# Fitting a minibinder to a plasmid stabilization protein

The target is a plasmid stabilization system protein from Pseudomonadota: MRAIRYHDEARLELVHEVGYYTAVSAPLGERFDKAIQSAAKRAAEFPDLGSPYFHGTRRVFPKKFKFSVVYMTHEQEVFILAIAPFRRKPGYWRMRKND

The starting design is a 94-residue minibinder: MVSEEEVKEVVAELVKKEVPEVEEVLDVEVKASKEELLIEVKARTKEGEEKIALLYNRKNKPLQLFSSGENDELKWKTIPLEAMKEVIEYLAKQ

The site is mostly helical. Target L12, L14, V15 and V18 offer a nonpolar surface among polar residues such as D8, E9, R11, H16 and D33, and the binder meets it mainly with its strands. Every structure and binding outcome here is computed rather than measured.

Each trial mutates the parent, the best design so far, and mutations carry forward only where stated.

## The loop and the nonpolar center

Problem: Binder loop residue N71 grazes target A3 and I4. How is predicted binding affected by N71A?

Solution: Negatively. The variant has no reliable pose, which such faint contacts do not explain.

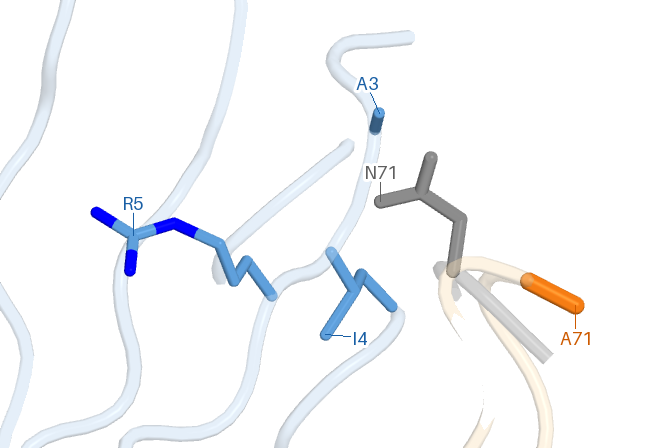
N71A near target A3, I4 and R5, with the old side chain gray, the new one orange and target residues blue. Only one of the repeated predictions is pictured each time, with dashes for its possible hydrogen bonds; only those that persist from model to model count as bonds in the text.

Problem: Binder F66 (strand 4) rests on target V15 and V18, and binder W76 (strand 5) on target V18, T22 and E30. Does F66W+W76R weaken predicted binding?

Solution: Yes, and the pose becomes uncertain. Extra bulk at 66 or charge at 76 may disturb the aromatic cover over the valines.

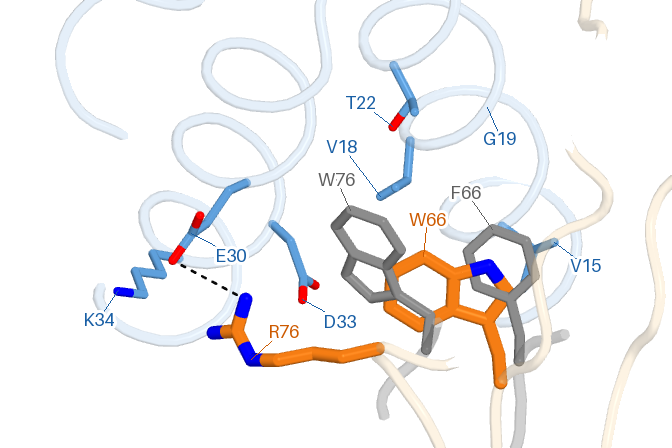
F66W+W76R near target V15, V18, T22 and E30.

Problem: On strand 5, binder L74 contacts target L14 and V15, while binder W76 covers target V18. Does L74E+W76Y leave predicted binding increased, decreased or unchanged?

Solution: Decreased, with no dependable pose. A charge against nonpolar residues or a smaller ring could be responsible.

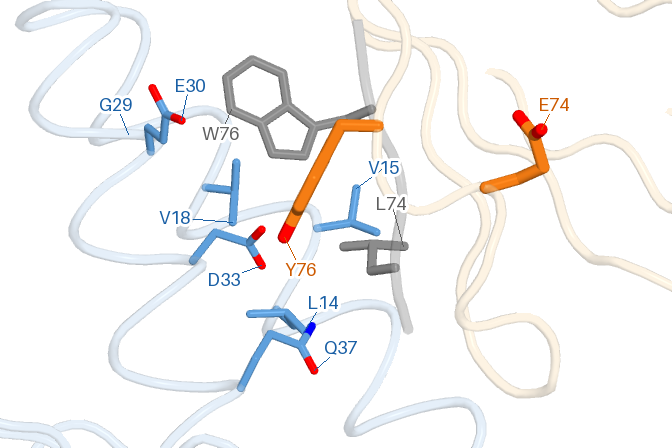
L74E+W76Y on the parent's pose, near target L14, V15 and V18.

Problem: Binder F66 covers target V15 and V18. How is modelled binding affected by F66R alone?

Solution: Negatively. No clear pose emerges, probably because valines suit a nonpolar ring and offer nothing to a charge.

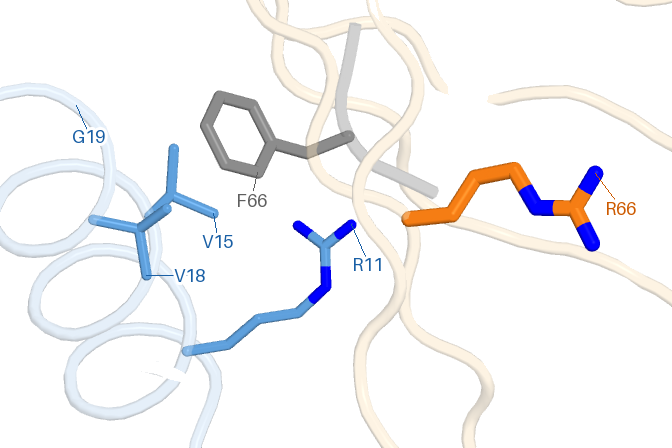
F66R on the parent's pose, near target R11, V15 and V18.

Problem: Binder L74 lies against target L14 and V15. Does L74D make a weaker predicted binder?

Solution: Yes, weaker, and its placement is uncertain. Aspartate likely gives up nonpolar contact and is costly to pull out of water.

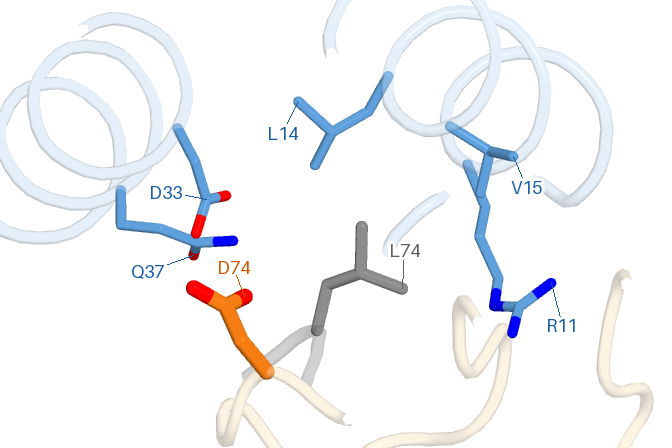
L74D on the parent's pose, near target L14, V15 and D33.

Problem: Binder E36 (strand 2) hydrogen-bonds to target H16, and binder L74 meets target L14 and V15. Is computed binding increased, decreased or unchanged by E36V+L74Y?

Solution: Decreased, without a trustworthy pose. Valine cannot make that hydrogen bond and tyrosine may crowd leucine's space, so either could matter.

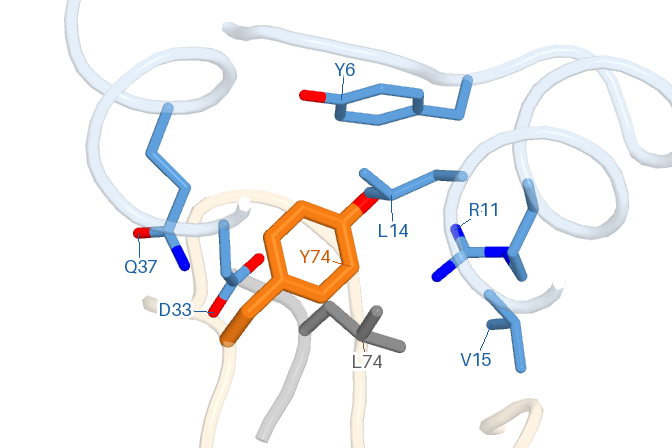
L74Y near target R11, L14, V15 and D33.

## The charged rim and its neighbors

Problem: Binder E40 (strand 2) leans on target L12, while binder P62 (strand 4) has no steady contact. How does E40K+P62K affect predicted binding?

Solution: Positively, and both mutations carry forward. Binder K40 still meets target L12, binder K62 brushes target T22, and binder W76 trades target T22 for G29. Removing an acid near target D8 may help, though neither mutation is tested alone.

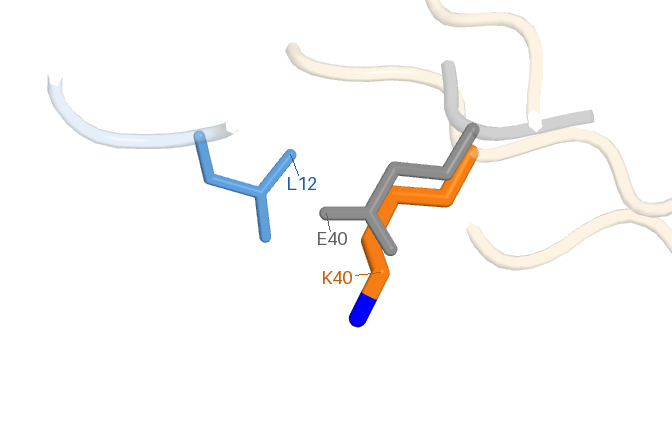
E40K beside target L12.

Problem: Binder L38 (strand 2) lightly touches target L12 and V15, and binder A53 (strand 3) grazes that valine. Does L38S+A53G weaken modelled binding?

Solution: Yes, greatly, leaving no reliable pose. The contacts seem too light to explain this, but serine and glycine may also destabilize the strands.

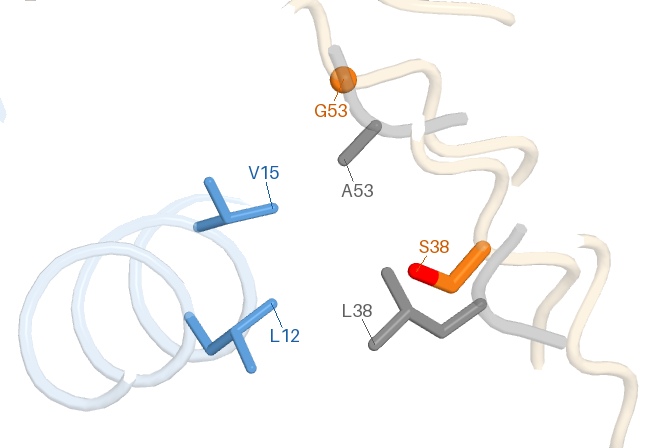
L38S+A53G near target L12 and V15.

Problem: Binder S68 (strand 4) hydrogen-bonds to target R11, and binder E73 (strand 5) forms a salt bridge with target K41. Is predicted binding increased, decreased or unchanged by S68E+E73G?

Solution: Greatly increased, making this the parent. The backbone of binder G73 now hydrogen-bonds to target R11, which binder E68 only skims. Binder K31 gains a salt bridge to target E9, and packing grows at target L12 and H16 while receding at D8, T22 and A23. Glycine's flexibility may let the binder settle differently.

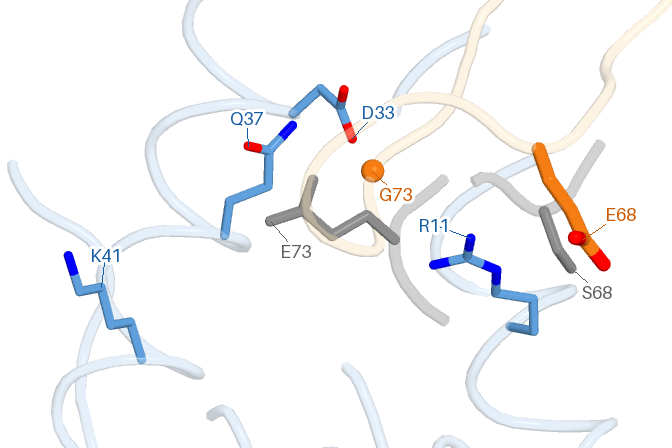
S68E+E73G near target R11, Q37 and K41.

Problem: Binder K31 (strand 1) and K51 (strand 3) form salt bridges with target E9 and D8, respectively. How does K31W+K51E affect computed binding?

Solution: Very negatively, with no convincing pose. Both positive charges go, and the new glutamate probably repels target D8.

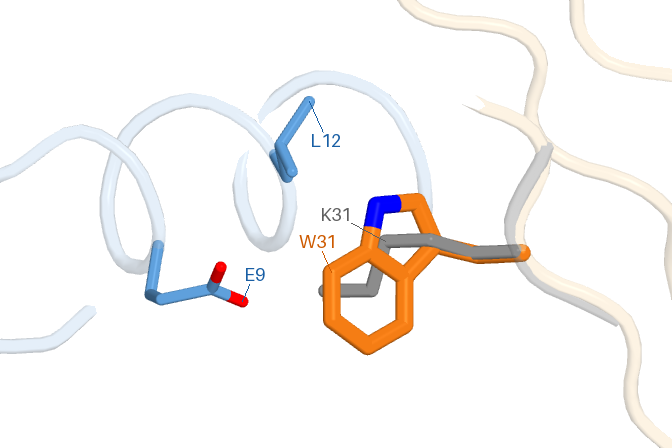
K31W on the parent's pose, near target E9 and L12.

Problem: Binder E36 presses against and hydrogen-bonds to target H16, while binder N71 now grazes target Q37. Does E36K+N71S weaken predicted binding?

Solution: Yes, sharply, and the pose is unresolved. Lysine cannot accept a hydrogen bond from histidine as glutamate can, although the loop mutation may contribute too.

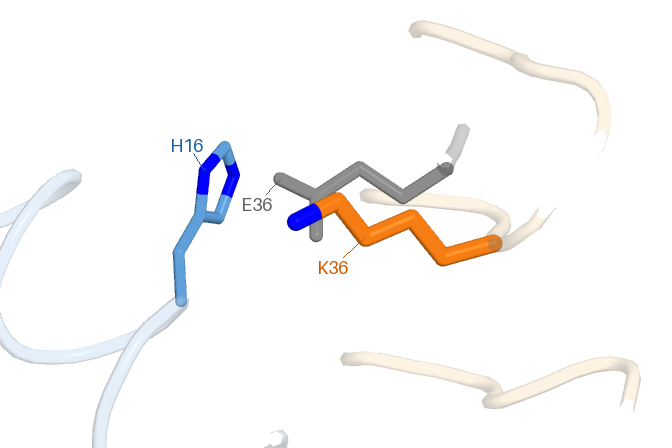
E36K beside target H16.

Problem: Binder K40 touches target L12. Binder L74 contacts target L14, V15 and V18, and its backbone hydrogen-bonds to target D33. Is modelled binding increased, decreased or unchanged by K40L+L74A?

Solution: Greatly decreased, with no dependable placement. Alanine is probably too short to fill leucine's space, though losing the lysine may also count.

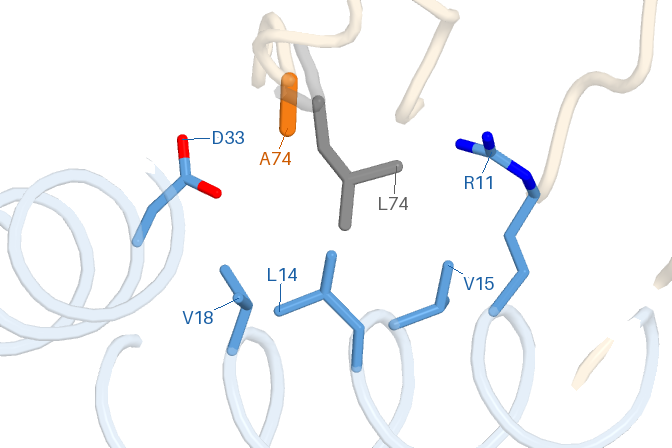
L74A near target L14, V15, V18 and D33.

## Across the binder's strands

Problem: Binder N57 (strand 3) makes no lasting target contact. How is predicted binding affected by N57Q?

Solution: Positively, and the mutation is kept. Glutamine hydrogen-bonds to the backbone of target G19, likely because its extra carbon supplies the reach. Binder K40 also leaves target L12 for a salt bridge with target D8.

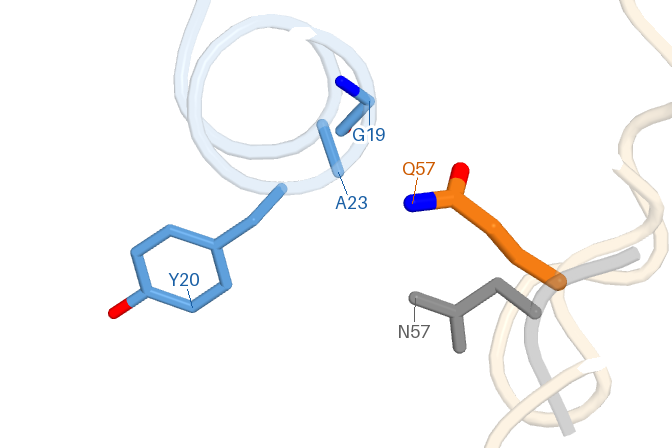
N57Q near target G19, Y20 and A23.

Problem: Binder E68 skims target R11, while binder L74 holds target L14, V15, V18 and D33. Does E68T+L74P weaken computed binding?

Solution: Yes, severely, and no clear pose remains. Proline lacks a backbone NH and distorts strands, making it the likelier cause.

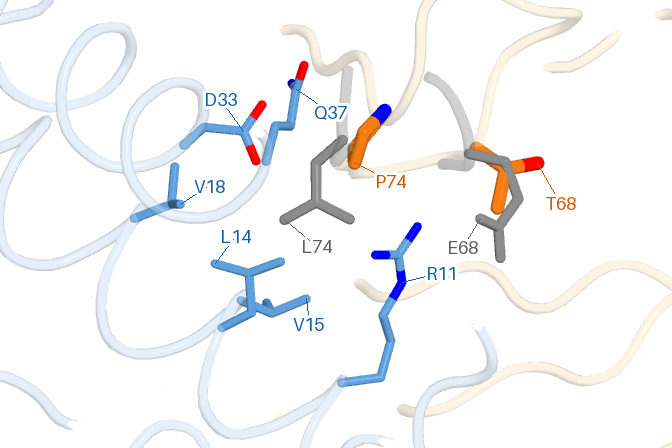
E68T+L74P on the parent's pose, near target R11, L14 and D33.

Problem: Binder G73 bonds through its backbone to target R11, and binder W76 lies across target V18, G29, E30 and D33. Is predicted binding increased, decreased or unchanged by G73K+W76V?

Solution: Greatly decreased, with the pose in doubt. Lysine may repel the arginine or restrict the backbone, and valine probably cannot span tryptophan's patch.

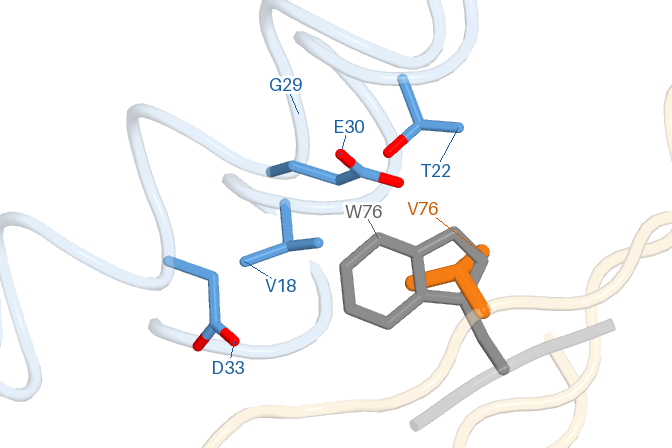
W76V near target V18, G29, E30 and D33.

Problem: On strand 4, binder Q64 brushes target G19 and T22, and binder E68 brushes target R11. How is modelled binding affected by Q64Y+E68S?

Solution: It isn't, really, so the parent stays. Binder Y64 rests on target T22, and binder S68 only grazes target R11. Added packing at target I4, L12 and V15 may offset lost contacts with target D8, V18 and D33. Restoring serine without evident cost hints that E73G drives the earlier gain.

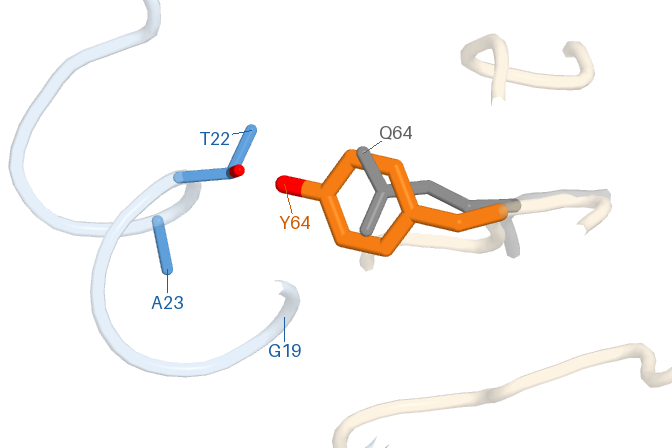
Q64Y near target G19, T22 and A23.

Problem: Binder E36 hydrogen-bonds to target H16, and binder L55 (strand 3) just reaches target V15 and G19. Does E36A+L55I weaken predicted binding?

Solution: Yes, by a wide margin, without a reliable pose. Losing the histidine's partner is a plausible cause, though isoleucine's branching could also interfere.

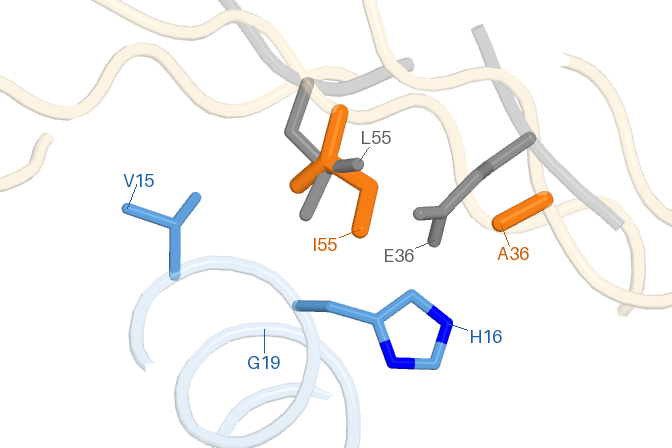
E36A+L55I near target V15, H16 and G19.

Problem: Binder N71 grazes target Q37, and the backbone of binder G73 engages target R11. Is computed binding increased, decreased or unchanged by N71D+G73W?

Solution: Greatly decreased, and placement is uncertain. Tryptophan may block the backbone's close approach, or the loop may need its asparagine.

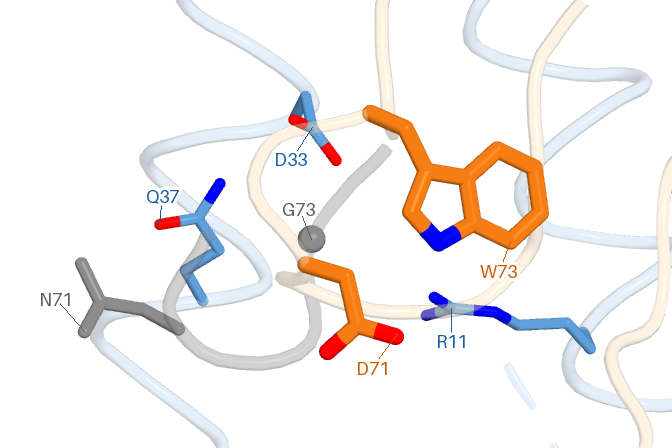
N71D+G73W on the parent's pose, near target R11, D33 and Q37.

Problem: On strand 2, binder L37 has no steady target contact, and binder K40 forms a salt bridge with target D8. How does L37I+K40G affect predicted binding?

Solution: Positively, and both are kept. Binder I37 still has no steady contact, and binder G40 skims target L12. Binder K42 takes over the salt bridge, and binder K51 hydrogen-bonds to the backbone of target Y6. These gains may outweigh a new approach of like charges, binder E29 and target E9.

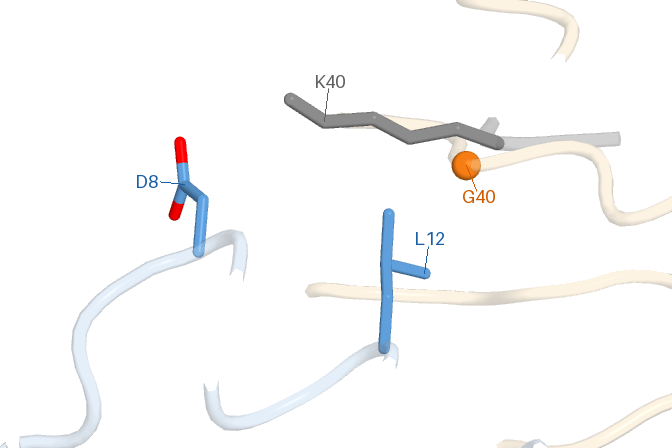
K40G near target D8 and L12.

## The whole interface

The best design carries L37I+E40G+N57Q+P62K+S68E+E73G, has a confidently modelled interface, and is predicted to bind far better than the start: MVSEEEVKEVVAELVKKEVPEVEEVLDVEVKASKEEILIGVKARTKEGEEKIALLYQRKNKKLQLFSEGENDGLKWKTIPLEAMKEVIEYLAKQ

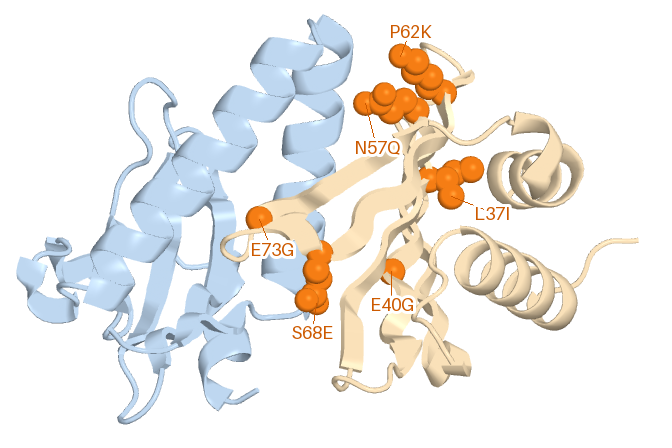
The final complex, with the target pale blue, the binder pale orange and side chains that differ from the start as orange spheres.

The predictions favor a nonpolar center of binder F66, L74 and W76 over target L14, V15 and V18, flanked by binder L38 and A53. Around it, they favor lysines at binder 31, 42 and 51 facing target E9 and D8, glutamate at 36 for target H16, and glutamine at 57 to reach the backbone of target G19. Glycine appears to suit binder 73, where the backbone meets target R11, and binder 40 can do without a side chain.

They disfavor charge in the center, most directly arginine at 66 and aspartate at 74. Paired mutations also suggest, less certainly, avoiding a change of size at 74 or 76, proline at 74, bulk at 73, and the loss of the binder's partners for target D8, E9 and H16.